# Side-chain swaps in a minibinder against a nitrogenase-associated protein

The target was a bacterial nitrogenase-associated protein, or possibly one domain of it.

Target sequence: MARVIFYEKPGCINNTKQKALLRAAGHELAERSILTHPWTAEELVAFFGALPVREWFNRAAPRVKSGQVVPEQMEPDSAIAAMLEEPLLIRRPLMQSGQRRMVGFDQDAVHAWIGLWPEGSPRDREDLQHCPRTTEGESCPEP

Starting binder sequence: MSEKSKKILDIISDMDMEFYRESPDGTEDGIKEFQNKYLNLLLKYKDDPEARKVILEQIKDQFGEDGVKEILEELKKQ

Modelled complex:
């Protein structure tokens, strides 16, 4: 069990499902609105860490979809300035437990971080052992 | 992307930011009010298939497939 600060867009269906998974695993959530939290540049940089700038963005944001914001072409300082002005651009959720932070919600990564399912379940971890990961330059068709 | 689709996305972005600035919580009443803003946008553009597609994609991103069905059912009553 961990205590997680969960930065969300209130009412977002995906954030709601993610919170349900975390609560079902026994974690406690401190919910915060990503849109009204008084972000500083330093706070956002601490979450994003070593991620490429293109991975900082919410791809569903209208101004990303329209091409007015092009994540692949933005410098880090410009990306942060844009996100401070328009928090809808920030990739969701942002999560923190203690000193550790996570951007976005990947179930395998969350399980490795704080746990999502009973220990000893071979489900997703062993299936991934037989399938090349996209981060290694390959797509994996699931059986 | 067409100029029309970009204008619709700008309208949606401004609508989202204005709404969350005024009513930032996720209460049931707040969510219904937000859904009604999308319903009214669909009504304004009901005879424009390109605009409707863009609006429905944003509804799906925010409220999921069930939200799309709920808003479309309400639209038929109009």
């Amino acid at each position: 069990m961990a205590r997680v600060i969960f930065y969300e867009k209130p009412g977002c269906i995906n954030n709601t499902k993610q919170k349900a998974l975390l609560r079902a695993a026994g974690h406690e959530l401190a919910e915060r609105s990503i849109l009204t939290h008084p972000w500083t540049a330093e706070e956002l940089v601490a979450f994003f860490g070593a991620l490429p700038v293109r991975e900082w963005f919410n791809r569903a944001a209208p101004r990303v979809k329209s091409g007015q914001v092009v994540p692949e072409q933005m410098e880090p300082d410009s990306a942060i300035a844009a996100m401070l002005e328009e928090p809808l651009l920030i990739r969701r959720p942002l999560m923190q437990s203690g000193q550790r932070r996570m951007v976005g919600f990947d179930q395998d990564a969350v399980h490795a971080w704080i746990g999502l399912w009973p220990e000893g379940s071979p489900r997703d971890r062993e299936d991934l052992q037989h399938c090349p990961r996209t981060t290694e330059g390959e797509s994996c068709p699931e059986p | 992307m067409s100029e029309k689709s970009k204008k619709i996305l700008d309208i949606i972005s401004d609508m989202d930011m204005e709404f969350y600035r005024e009513s930032p919580d996720g209460t049931e009443d707040g969510i219904k009010e937000f859904q009604n803003k999308y319903l009214n946008l669909l009504l304004k553009y009901k005879d424009d298939p390109e605009a409707r597609k863009v609006i429905l994609e944003q509804i799906k991103d925010q409220f999921g497939e069930d939200g799309v069905k709920e808003i479309l059912e309400e639209l038929k009553k109009q």

However plausible, all structures and binding effects described here were computed, not measured.

## S13E+Q62N

S13E+Q62N greatly reduced predicted binding relative to the starting design. In the binder, S13 on helix 1 had hydrogen-bonded to target R63 and E86, and Q62 on helix 3 to target K9 and the I13 backbone. Glutamate may have crowded this site, but the variant could not be placed reliably.

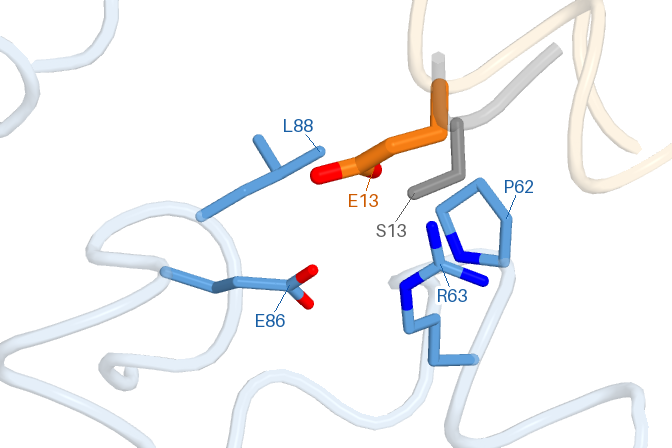
S13E near target P62, R63, E86 and L88, with the old side chain gray, the new orange and target residues blue. These views use one predicted model apiece and draw its polar contacts as dashes; a bond that most other predictions lack is treated as absent in the text.

## E57R+F63A

E57R+F63A was far inferior to the start by the score and yielded no dependable binding arrangement. These helix 3 positions had only grazed target K65 and I13, respectively, so their contacts did not explain the drop.

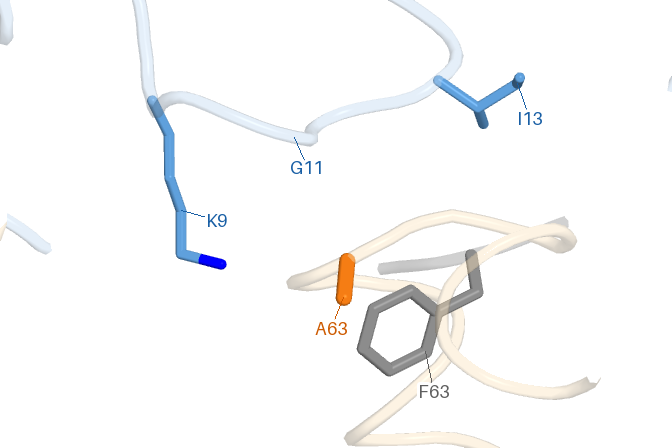
F63A with target K9, G11 and I13.

## Q58D+Q62I

With Q58D+Q62I, predicted binding was reduced. On helix 3, D58 turned a hydrogen bond with target K65 into a salt bridge. Binder I62 kept the backbone bond to target I13 but lost contact with target K9, to which its hydrocarbon side chain could offer no hydrogen bond. That loss may have outweighed the new charge pair.

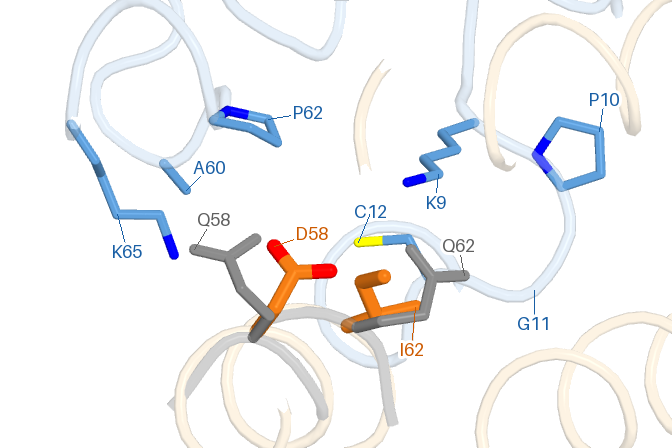
Q58D+Q62I among target residues including K9, P10, P62 and K65.

## K6Q+F63E

K6Q+F63E sharply reduced predicted binding. K6 on helix 1 had rested against target S66, while the second swap put a charge near hydrophobic target I13. Without a trustworthy model of the complex, the cause stayed open.

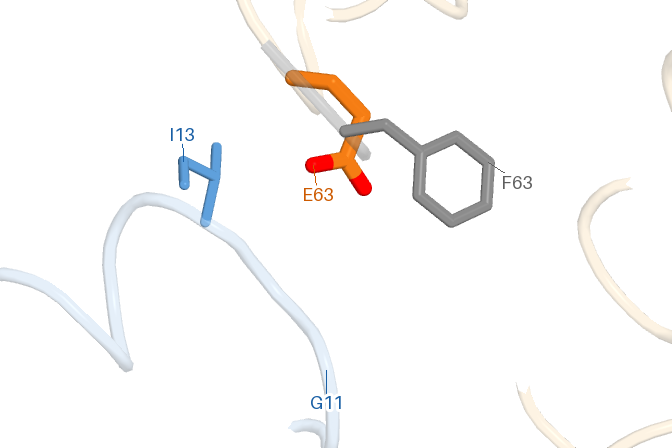
F63E overlaid on the earlier design's pose, beside target G11 and I13.

## D10R+E57L

By the score, D10R+E57L was far inferior. D10 on helix 1 had formed a salt bridge with target R63 and a hydrogen bond with Q68. Two facing arginines could have repelled each other, although the variant's placement was too uncertain to tell.

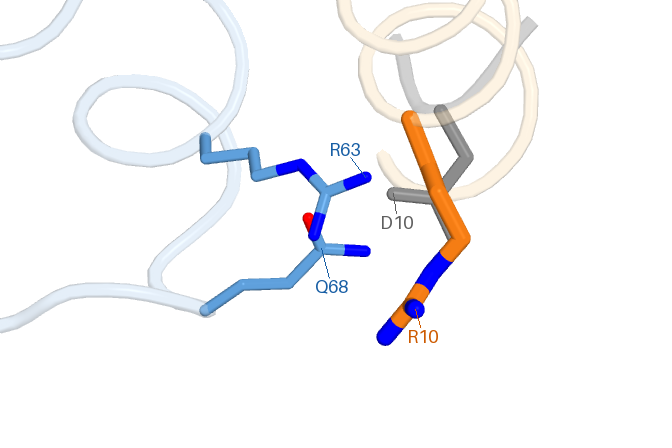
D10R beside target R63 and Q68.

## G26A

G26A left predicted binding essentially unchanged. The added methyl group let this binder loop lean on target P10, which glycine had only brushed, but the swap was not kept.

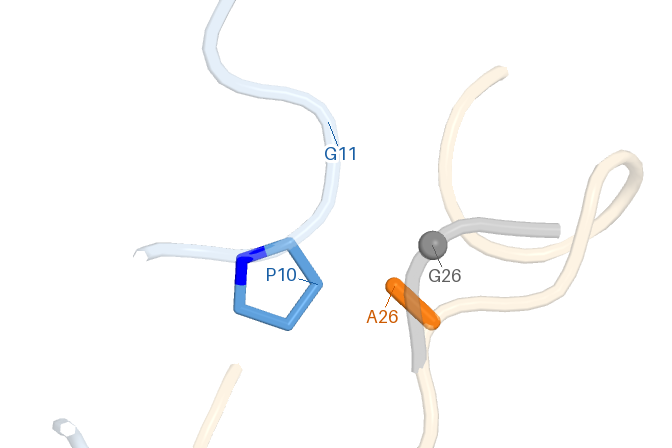
G26A next to target P10 and G11.

## D10Q+P24G

D10Q+P24G scored as inferior to the start, still the running best. Neutral Q10 retained the hydrogen bond to target Q68 but gave up the R63 salt bridge. In the binder loop, glycine lost most of proline's contact with target T36. Either loss could have mattered.

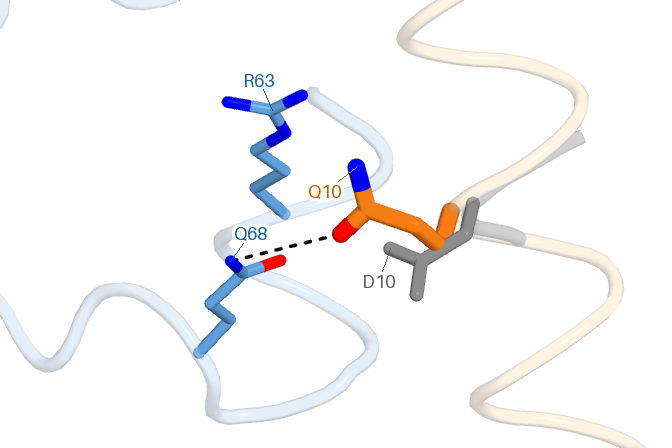
D10Q with target R63 and Q68.

## K6H+Q62L

After K6H+Q62L, predicted binding was greatly reduced, and no reliable complex emerged. Leucine lacked glutamine's amide for bonding to target K9, a possible cause, though the swap at binder position 6 might also have disturbed packing against target S66.

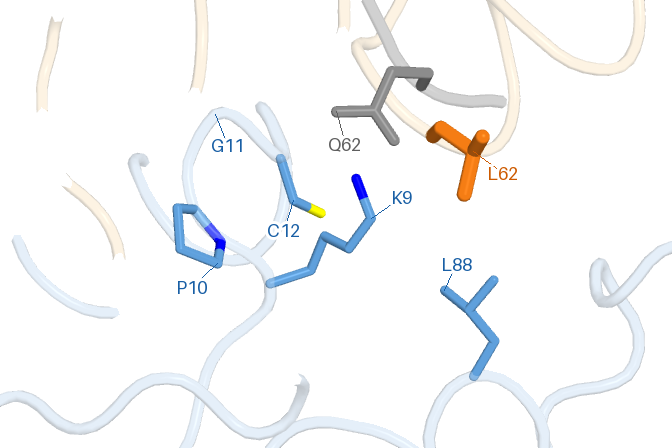
Q62L near target K9, P10, G11, C12 and L88.

## Y38F

Y38F improved predicted binding and became the running best. Neither residue at this helix 2 position touched the target consistently. Elsewhere, binder I12 and D16 gained packing against target P62 and L88, respectively, while binder Q58 lost its bond to target K65. Removing the hydroxyl presumably acted indirectly, perhaps by adjusting how the helices sat together.

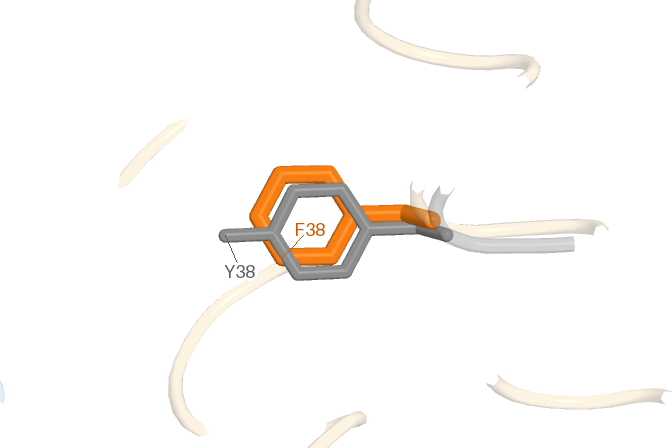
Y38F, with no target residue close enough to draw.

## D10H+E57M

D10H+E57M was inferior by the score to the Y38F design. H10 exchanged the salt bridge with target R63 for packing against R63, S66 and Q68 and a hydrogen bond to S66. Binder M57 scarcely reached target K65, and binder I12 slipped off target P62. The two swaps' effects could not be separated.

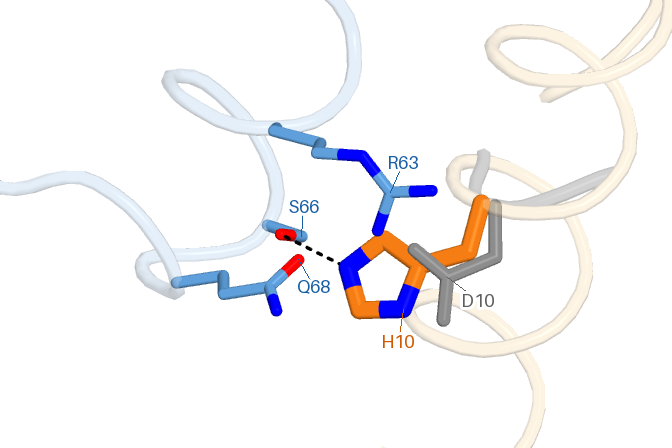
D10H beside target R63, S66 and Q68.

## E18D

With E18D, predicted binding was about the same, and the running best stood. This helix 1 position made no lasting target contact with either acid, though binder M17 lost its packing against target E86.

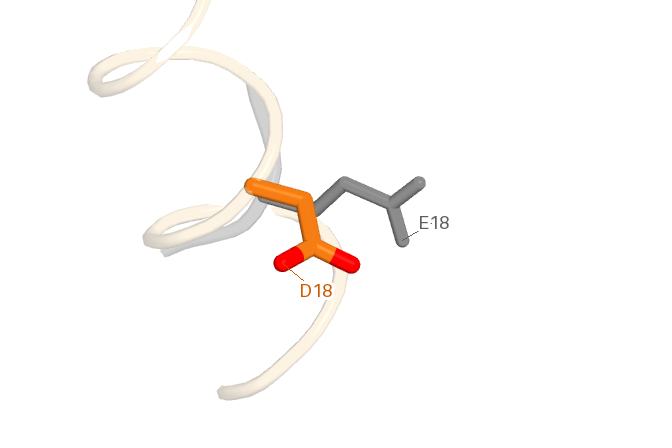
E18D, with no target residue within drawing range.

## S13A+F34L

S13A+F34L proved superior by the score, and both swaps were carried forward. A13 still nestled against target P62 and R63 without serine's hydrogen bonds, suggesting that a compact fit mattered more than polarity. On helix 2, L34 lost a faint contact with target K9, while binder Q58 gained packing against target P62. Neither swap was tested alone.

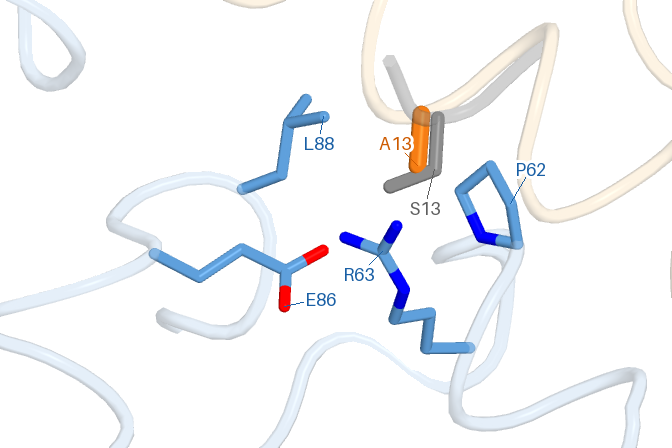
S13A with target P62, R63, E86 and L88.

## D16E+G26A+E57D

D16E+G26A+E57D improved predicted binding, and all three swaps joined the running best. The longer E16 on helix 1 kept the salt bridge to target K9 but left L88. Binder A26 settled against target P10, and binder D57 grazed target K65, which regained its bond to binder Q58. Because G26A alone had been neutral earlier, the gain may have come from the acidic swaps or the combination.

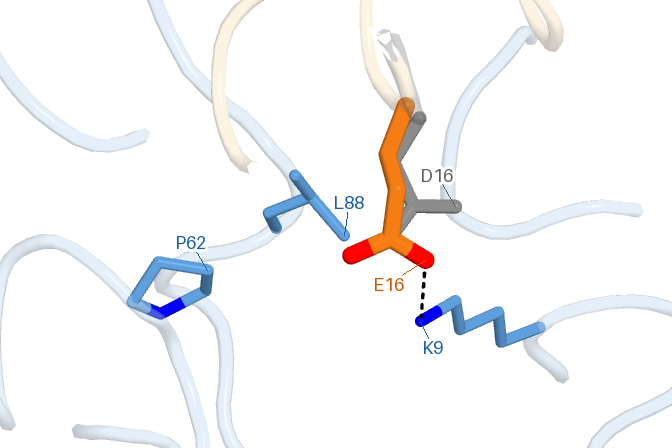
D16E near target K9, P62 and L88.

## I12W+Y20W

I12W+Y20W, both on helix 1, reduced predicted binding. W12 made fuller contact with target P62. W20 still lay against target P10 and L35, but lost the K9 contact and the hydrogen bond to the P10 backbone. Tyrosine may have fitted there better, and a new salt bridge from binder R21 to target E85 did not rescue the variant.

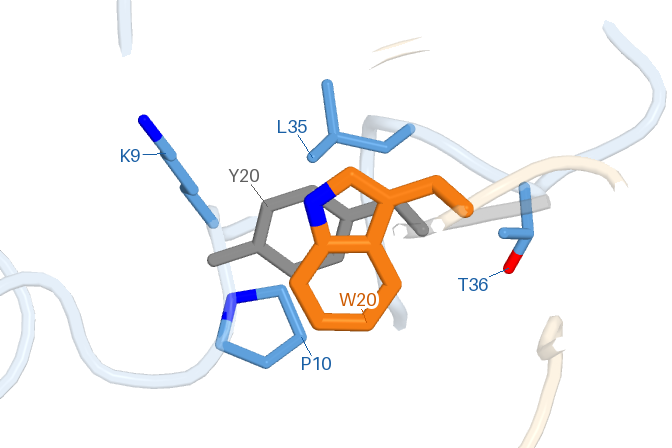
Y20W among target K9, P10, L35 and T36.

## A13F+Q62W

The A13F+Q62W variant was inferior by the score. F13 reached further, to target E86 and L88, but binder D10 and D14 both lost their salt bridges to target R63. W62 kept the backbone bond to target I13 while losing the hydrogen bond to K9. The large rings seemed to add packing at the expense of polar contacts.

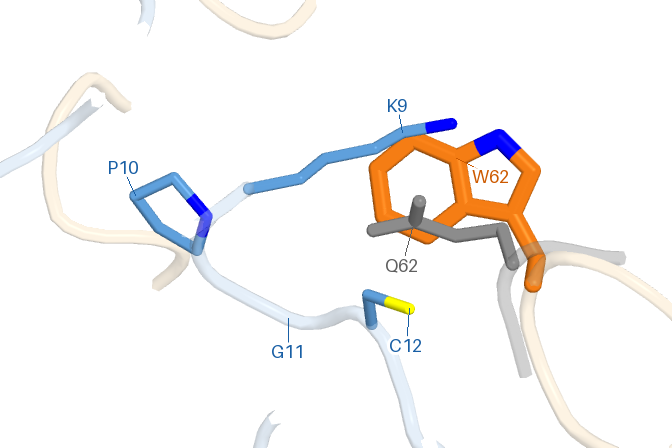
Q62W beside target K9, P10, G11 and C12.

## A26W+G64Y

A26W+G64Y, both in binder loops, reduced predicted binding steeply. W26 covered target P10 and G11, and Y64 pressed against target I13, but the backbone bond between that isoleucine and binder Q62 disappeared. Added bulk, or the loss of glycine's flexibility, may have pulled the backbones apart.

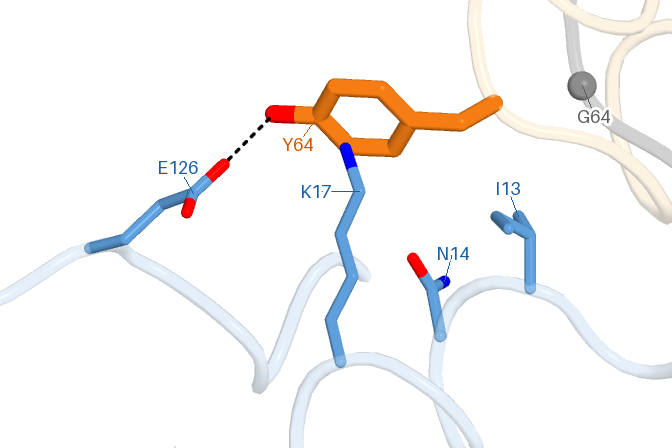
G64Y with target I13, N14, K17 and E126.

## S2D+D10Q+A26Y

S2D+D10Q+A26Y scored as far inferior to the running best. D2, near the binder's N-terminus, made no persistent contact, and Q10 again forfeited the salt bridge to target R63. Binder Y26 touched target P10 and hydrogen-bonded to E8, apparently too little compensation, or itself too bulky for the loop.

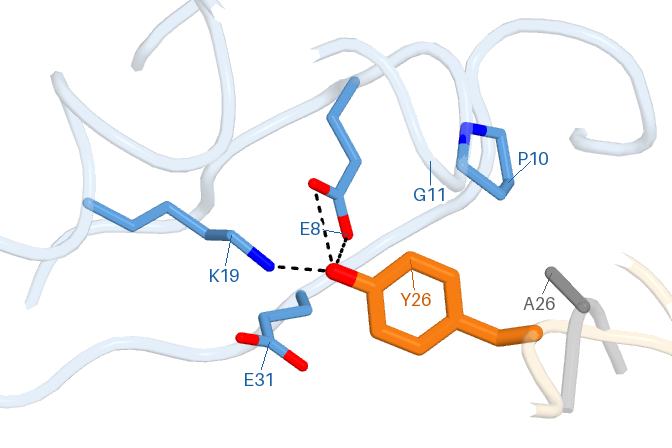
A26Y near target residues including E8, P10 and G11.

## I31V+F63S

I31V+F63S left predicted binding roughly unchanged and was not retained. On helix 2, the smaller V31 preserved packing against target P10 and G11. Binder S63, like phenylalanine, only skimmed target G11 and I13, suggesting that the ring was dispensable in this setting.

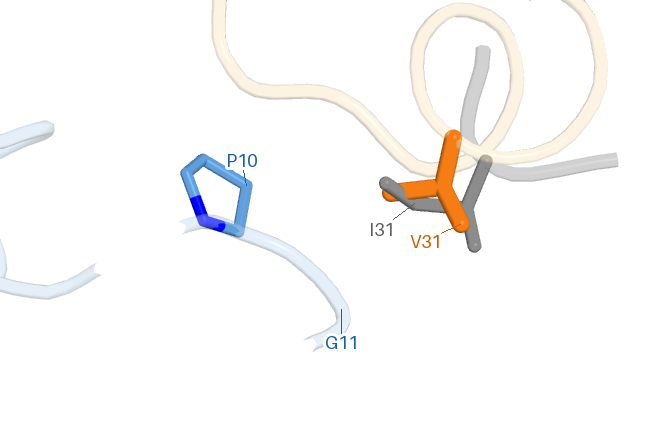
I31V next to target P10 and G11.

## D10H+D25K

With D10H+D25K, predicted binding improved, and both swaps were kept. H10 again lay against target R63, S66 and Q68 and hydrogen-bonded to S66, while K25 in the binder loop made no stable contact. Binder R21 and Q58 gained bonds to the backbones of target E85 and A60, respectively, with Q58 releasing target K65. Since D10H had been inferior alongside E57M, the partner swap or the intervening changes probably made the difference.

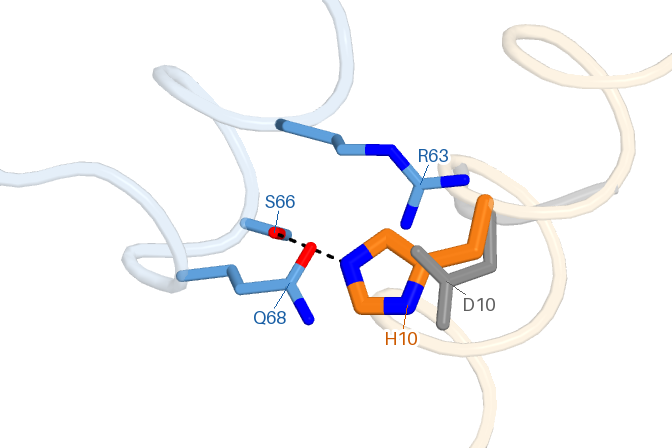
D10H with target R63, S66 and Q68.

## What the predictions favored

The best design overall carried D10H+S13A+D16E+D25K+G26A+F34L+Y38F+E57D. It was far superior to the start by the score, with a confidently modelled interface.

Final binder sequence: MSEKSKKILHIIADMEMEFYRESPKATEDGIKELQNKFLNLLLKYKDDPEARKVILDQIKDQFGEDGVKEILEELKKQ

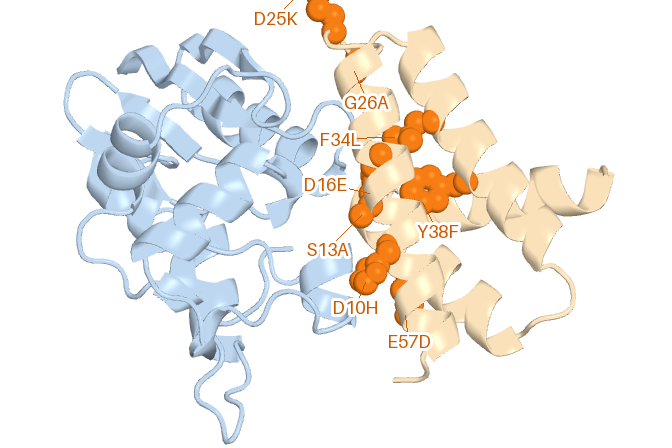
The final complex, with the target pale blue, the binder pale orange and side chains differing from the start as orange spheres.

Binder helix 1 carried most of the interface. Against the target stretch from P62 to Q68, the favored design used K6, hydrophobic L9, a small residue at 13 and acidic D14 paired with target R63. Position 10 suited aspartate or, in some company, histidine. Further along the helix, an acid at 16 met target K9, M17 covered target E86 to L88, and Y20 supplied both a ring and a hydrogen bond at target P10.

Beyond that helix, binder P24, A26 and I31 provided modest nonpolar contacts. On helix 3, Q58 bonded to the target A60 backbone, and Q62 to target K9 and the I13 backbone. Every variant replacing Q62 was inferior, although each included another swap.

The predictions disfavored variants with large aromatics at binder positions 13, 26 or 64, glutamate at 13, or glutamine or arginine at 10, again only tested in combination. They favored compact side chains at these packing sites, preserved polar contacts around target K9, and phenylalanine at binder position 38, outside the direct interface.